Scientist: The target is an NADP oxidoreductase coenzyme F420-dependent family protein from Alphaproteobacteria.

Target sequence: MRVGIIGATGWLGSALGKQLLDHGLVAPENMVLLNRSGPRSEYHGYHGAIWAHDANDLVAQVDIVVLSVRPYDWPSLNLQADGKMVLSFMAGALLR

Starting minibinder: PRFTLLSAILDENNLLHIRLRDLDDDDDDDIATFIFQIDDDGNGRLVKSNASDLEAFLLHVGEGTYVLVLEDEDGRIVAMIDLNNGVFYQ

Modelled complex:
Amino acid sequence: MRVGIIGATGWLGSALGKQLLDHGLVAPENMVLLNRSGPRSEYHGYHGAIWAHDANDLVAQVDIVVLSVRPYDWPSLNLQADGKMVLSFMAGALLR
Amino acid sequence: PRFTLLSAILDENNLLHIRLRDLDDDDDDDIATFIFQIDDDGNGRLVKSNASDLEAFLLHVGEGTYVLVLEDEDGRIVAMIDLNNGVFYQ
């Protein structure tokens, strides 16, 4: 099972990614990450995660796509996830 | 989606009661129930479940923000549910 996170270094995407790794729900090599600022050498102290070049690159590699950004926050994001499971994870209004 | 969130209720004893409808279950009882104990750090431990064929993980992704992850018997993720849109306080 491969999981992709669009917005992987944003507050909620980063927290979800950390929880998935720490609980052993997704191995680092099965995690595909995308952010606006580009690849990182590690992710929450883990190595081996895959950094996608764009959203369609991410979608092609995963079974589940987690979308943790809104189009307003990333206007150039053009997500085409036809045929993939997409989980839109939205920031809760109750975050301080 | 296989599951629909019916409710997620945090009671006065810091027990989080989660009820899902299983849309792939054609049995009379299509409600999956999970109860988590929330500790002082906001982390959840599964206390009770009526769905023994599923493993349930409560991910604390921020203050008051939870994601429920369900795995089947093969270790595949079958649900990843944002609970913030269904949490009710008594």

Colleague: All structures and binding effects here come from computation rather than measurement.

Scientist: What does E63Q/I77V do? In the binder's loops, Glu63 grazes target Leu94 and Ile77 rests on target Ile64.

Colleague: It gives a far poorer predicted binder, with no reliable pose. Valine may be too short to cover Ile64, though either mutation could be responsible.

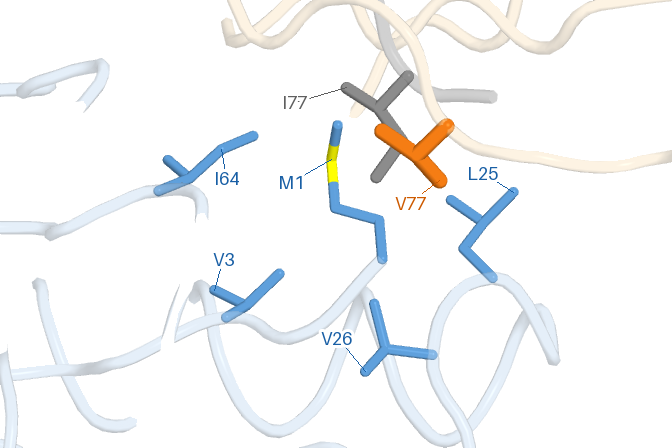
I77V near target Met1, Leu25 and Ile64, with old side chains gray, new ones orange and target residues blue. These views use one predicted model apiece and draw its polar contacts as dashes; the text counts only contacts that most of the models share.

Scientist: And H60T/E63S? Binder His60, in strand 5, makes a backbone hydrogen bond to target Gln19, while Glu63 skims Leu94.

Colleague: This is a poorer predicted binder. The pose shifts, Thr60 only brushes Gln19, and Ser63 has no lasting contact. Losing the hydrogen bond may contribute, perhaps through that shift.

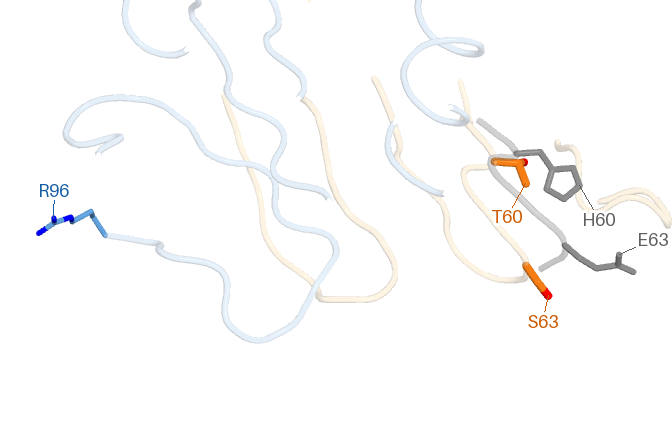
H60T/E63S, shown with target Arg96.

Scientist: What about F57Y/L59Q, also in strand 5? Phe57 lies against target Leu25, and Leu59 nestles among target Gln19, Leu20, His23 and Leu25.

Colleague: The predicted binder is much poorer, and its placement is uncertain. Both mutations add polar groups, and glutamine probably suits those leucines badly.

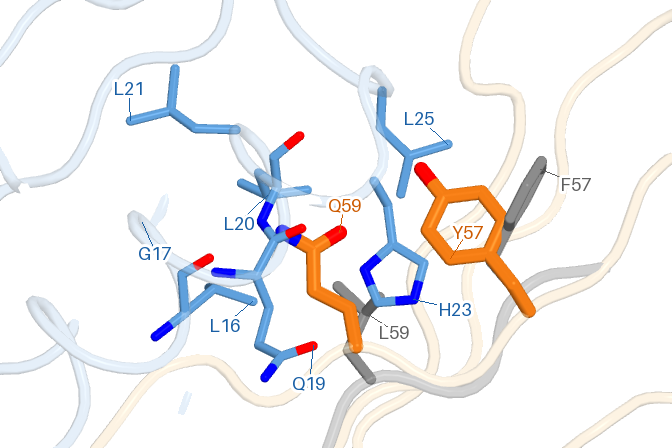
F57Y/L59Q overlaid on the baseline pose, near target Gln19, Leu20, His23 and Leu25.

Scientist: How does V67T/I77Y fare? Val67, in strand 6, touches target Leu16 and Phe89, and Ile77 meets target Ile64.

Colleague: It is a far poorer predicted binder, lacking a dependable pose. Threonine brings a hydroxyl to a greasy patch, and tyrosine may fit awkwardly against Ile64.

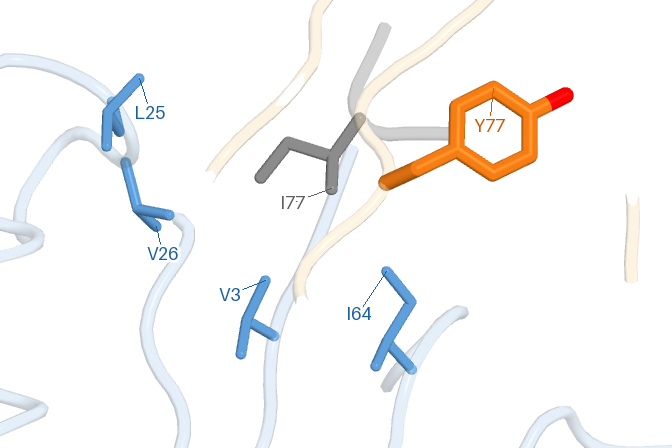
I77Y superimposed on the baseline pose, beside target Val3, Leu25 and Ile64.

Scientist: Take V61F/D82Y. Val61, in strand 5, contacts helical target residues Ala15 and Leu16, while Asp82, in strand 7, leans on target Phe89.

Colleague: That makes a much poorer predicted binder, with no trustworthy placement. The added rings might crowd the interface.

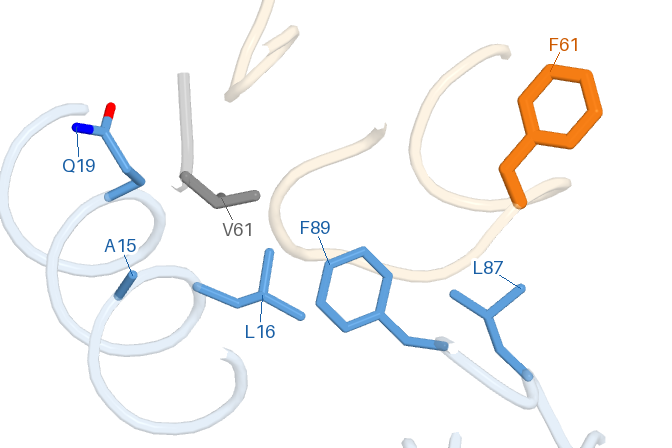
V61F placed on the baseline pose, near target Ala15, Leu16 and Phe89.

Scientist: What happens with F57S/M80Q? Phe57 covers target Leu25, and Met80, in strand 7, reaches target Leu20 and Leu87.

Colleague: Out comes a far poorer predicted binder, without a settled pose. Both side chains turn polar, plausibly weakening their packing against the leucines.

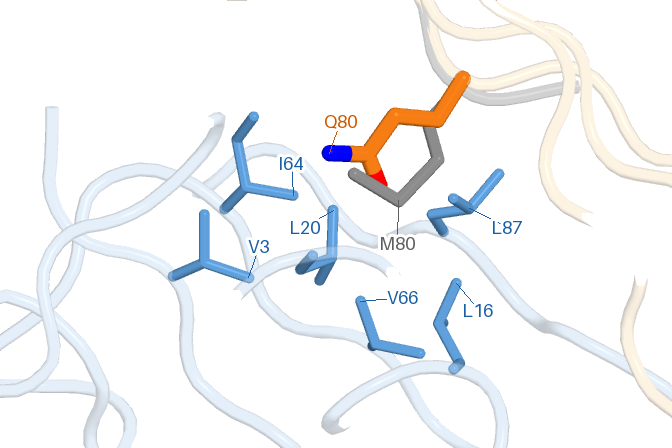
M80Q overlaid on the baseline pose, among target Leu20, Ile64 and Leu87.

Scientist: And V67A/I77T, where Val67 meets target Leu16 and Phe89, and Ile77 meets target Ile64?

Colleague: Here the predicted binder is much poorer, and no pose is convincing. Both replacements are smaller and may leave hydrophobic surface uncovered.

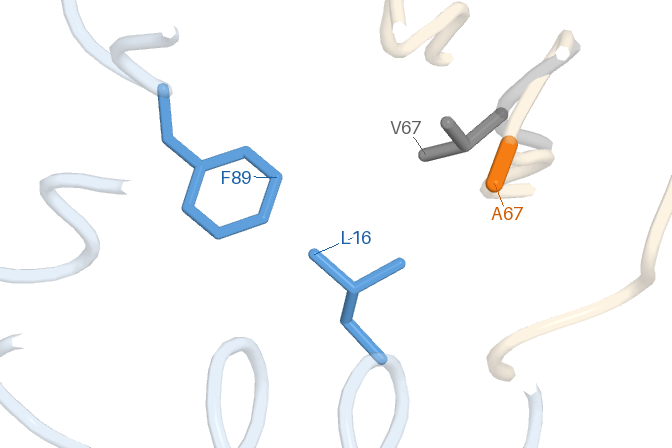
V67A beside target Leu16 and Phe89.

Scientist: How about V67S/I77Y, at those same contacts?

Colleague: It too is a far poorer predicted binder with an uncertain pose. Serine offers little to Leu16 and Phe89, but every mutation at 67 accompanies one at 77, so their effects cannot be separated.

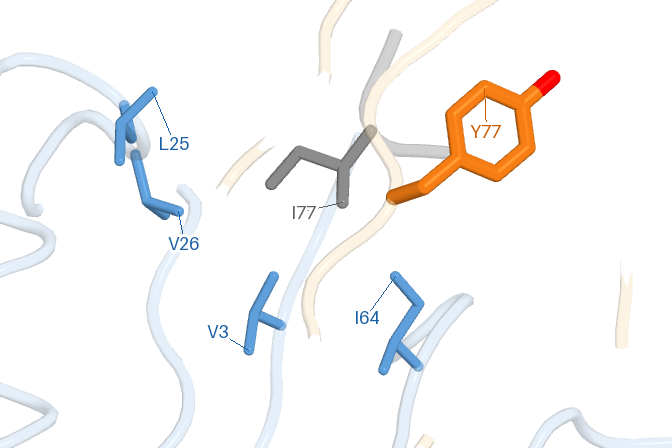
I77Y laid over the baseline pose, near target Leu25, Val26 and Ile64.

Scientist: What of L59V/E63Y? Leu59 sits where the target's helix meets its Leu25 loop, and Glu63 hardly reaches target Leu94.

Colleague: This design is a much poorer predicted binder and cannot be placed reliably. Valine stays hydrophobic but may lack leucine's reach; the tyrosine's role is unclear.

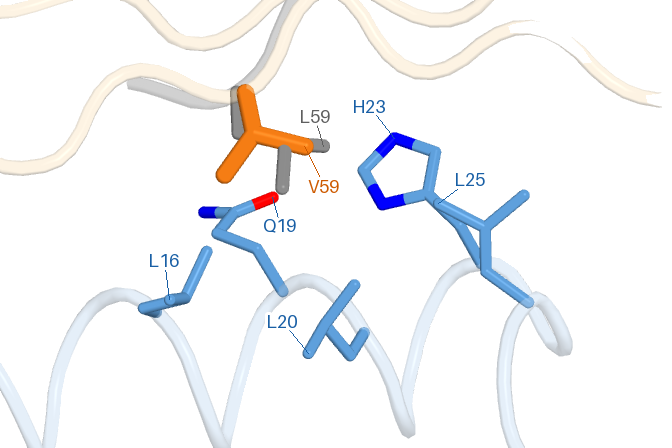
L59V near target Gln19, Leu20, His23 and Leu25.

Scientist: Suppose it is L58A/L59V. Leu58 has no persistent target contact, while Leu59 fills that same hollow.

Colleague: We get a far poorer predicted binder. Ala58 makes no steady contact either, Val59 keeps only Gln19, and binder Glu71 loses target Leu25. This supports the idea that position 59 needs length.

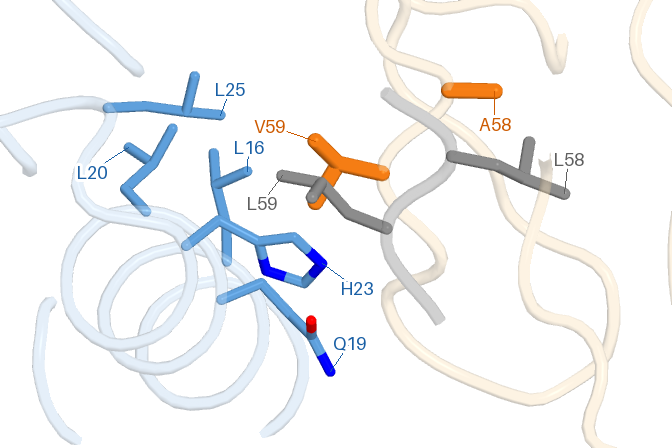
L58A/L59V with target Gln19, Leu20, His23 and Leu25.

Scientist: And the loop mutations R76K/I77S? Arg76 brushes target Met1, and Ile77 lies on target Ile64.

Colleague: They yield a much poorer predicted binder. Lys76 loses touch with the target, and Ser77 contacts Met1 instead of Ile64. Serine probably cannot replace isoleucine's hydrophobic packing.

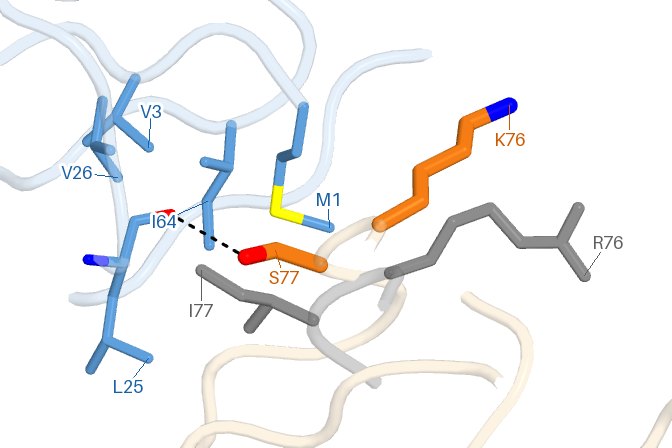
R76K/I77S near target Met1, Val3 and Ile64.

Scientist: What does E55K/F57T do in strand 5? Glu55 has no regular target contact, and Phe57 rests on target Leu25.

Colleague: It is a better predicted binder and becomes the baseline. Thr57 touches both His23 and Leu25, and binder Met80 gains target Leu16. Compact, branched threonine suits a strand and may fit this edge more snugly. Lys55 makes no steady contact, but its reversed charge could still contribute.

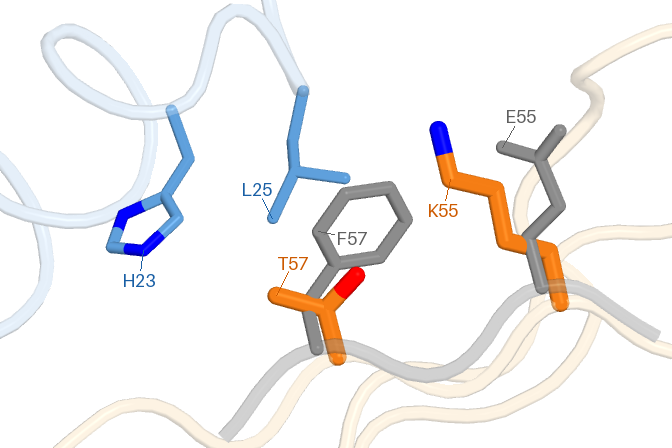
E55K/F57T beside target His23 and Leu25.

Scientist: What about G62A/E71Q on that baseline? Gly62, in strand 5, has no stable target contact, and Glu71, in strand 6, lies against target Leu25.

Colleague: The result is a better predicted binder, so both mutations carry forward. Ala62 meets target Trp11, while Gln71 only grazes Leu25. The added methyl against the tryptophan ring may help, as might removing a charge beside leucine.

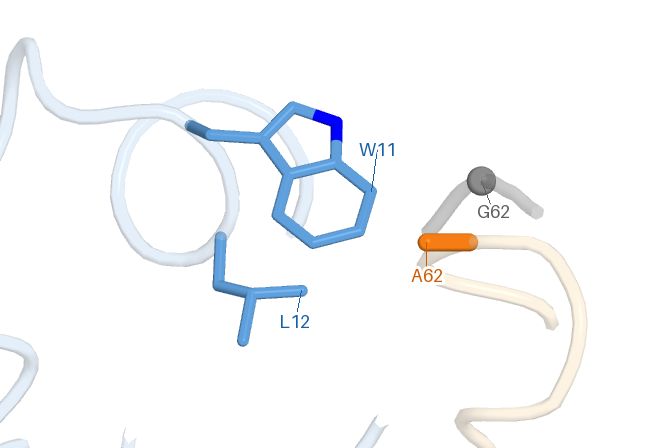
G62A next to target Trp11 and Leu12.

Scientist: How does H60L/D82N compare? His60 now just skims target Gln19, and Asp82 leans on target Phe89.

Colleague: It is about as good a predicted binder, and the baseline stays. Leu60 also skims Gln19. Asn82 keeps Phe89 and hydrogen-bonds to the backbone of target Ser88, while binder Thr65 gains Phe89. The contacts don't explain why these additions bring no clear gain.

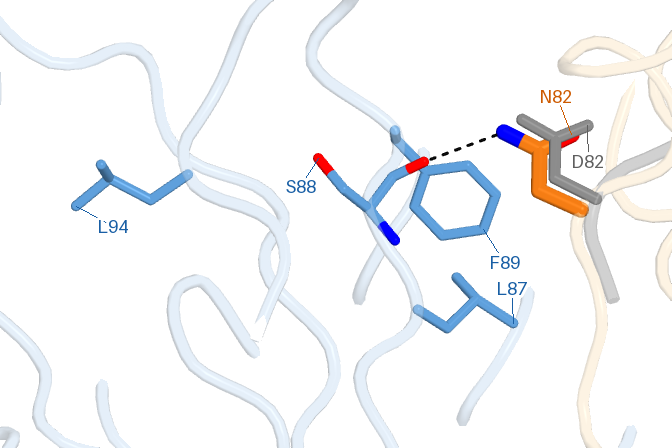
D82N near target Leu87, Ser88 and Phe89.

Scientist: And L59M/Y89W? Leu59 contacts target Gln19, Leu20, His23 and Leu25, and Tyr89, in a binder loop, touches target Val86.

Colleague: That is a poorer predicted binder. Met59 trades His23 for Leu16, and Trp89 has no lasting contact. Binder Gln71 settles onto Leu25, but Val67 loses Leu16. Flexible methionine may disturb neighboring packing, or the lost Val86 contact may matter.

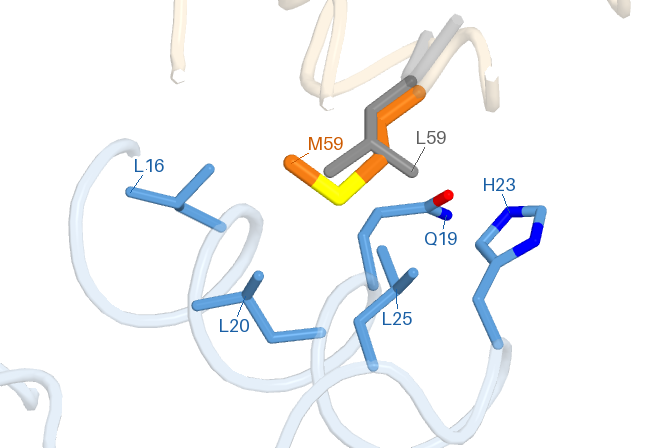
L59M among target Leu16, Leu20, His23 and Leu25.

Scientist: What about M80I/N85L? Met80 touches target Leu20, Ile64 and Leu87, while Asn85, in a loop, grazes target Ala93.

Colleague: As a predicted binder it is roughly unchanged, so the baseline holds. Ile80 keeps Ile64 and Leu87 but loses Leu20, and Leu85 makes no steady contact. Staying hydrophobic at 80 may be enough.

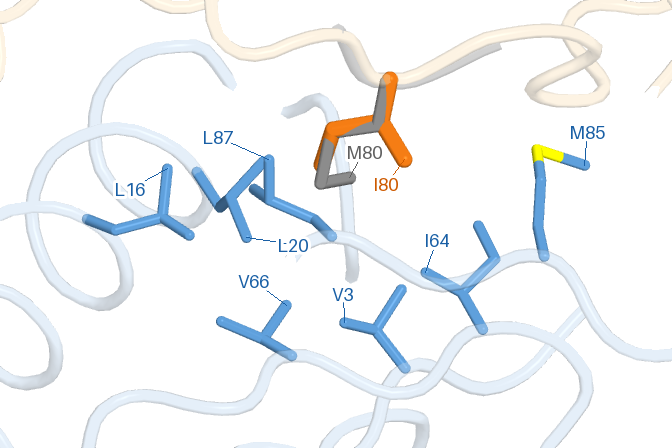
M80I among target Leu20, Ile64 and Leu87.

Scientist: Which design is best overall?

Colleague: The one carrying E55K/F57T/G62A/E71Q. It is a far better predicted binder than the start, with a confidently modelled interface.

Final sequence: PRFTLLSAILDENNLLHIRLRDLDDDDDDDIATFIFQIDDDGNGRLVKSNASDLKATLLHVAEGTYVLVLQDEDGRIVAMIDLNNGVFYQ

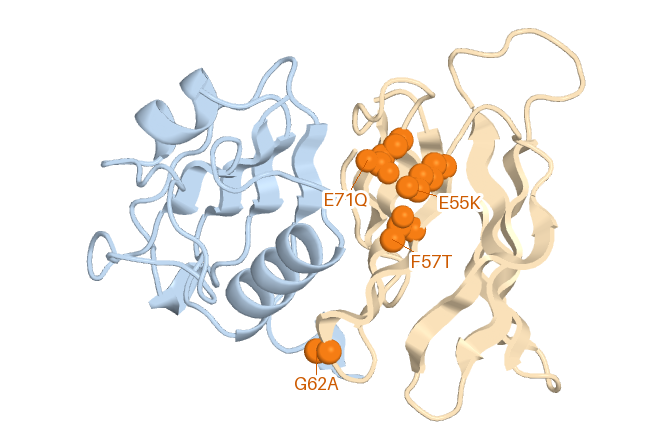
The final complex, with the target pale blue, the binder pale orange and side chains differing from the start as orange spheres.

Scientist: So what does this target want from a binder?

Colleague: The predictions favor a mostly hydrophobic sheet face with closely fitted side chains. Leucine at binder position 59 fills the hollow by target Leu20, His23 and Leu25. Val61 meets Ala15 and Leu16, Val67 covers Leu16, Leu87 and Phe89, and Val69 touches Leu25. Ile77 rests on Ile64, while methionine or isoleucine at 80 covers Ile64 and Leu87.

Around that core, they favor threonine at 57 beside His23 and alanine at 62 against Trp11, accompanied by Lys55 and Gln71. Aspartate or asparagine fits at 82, and Tyr89 keeps a contact with Val86.

They argue against shorter or polar side chains at 59, 67 and 77, glutamine at 80, and large rings at 61, 77 and 82. Because the mutations come in pairs, these preferences for individual positions remain inferences.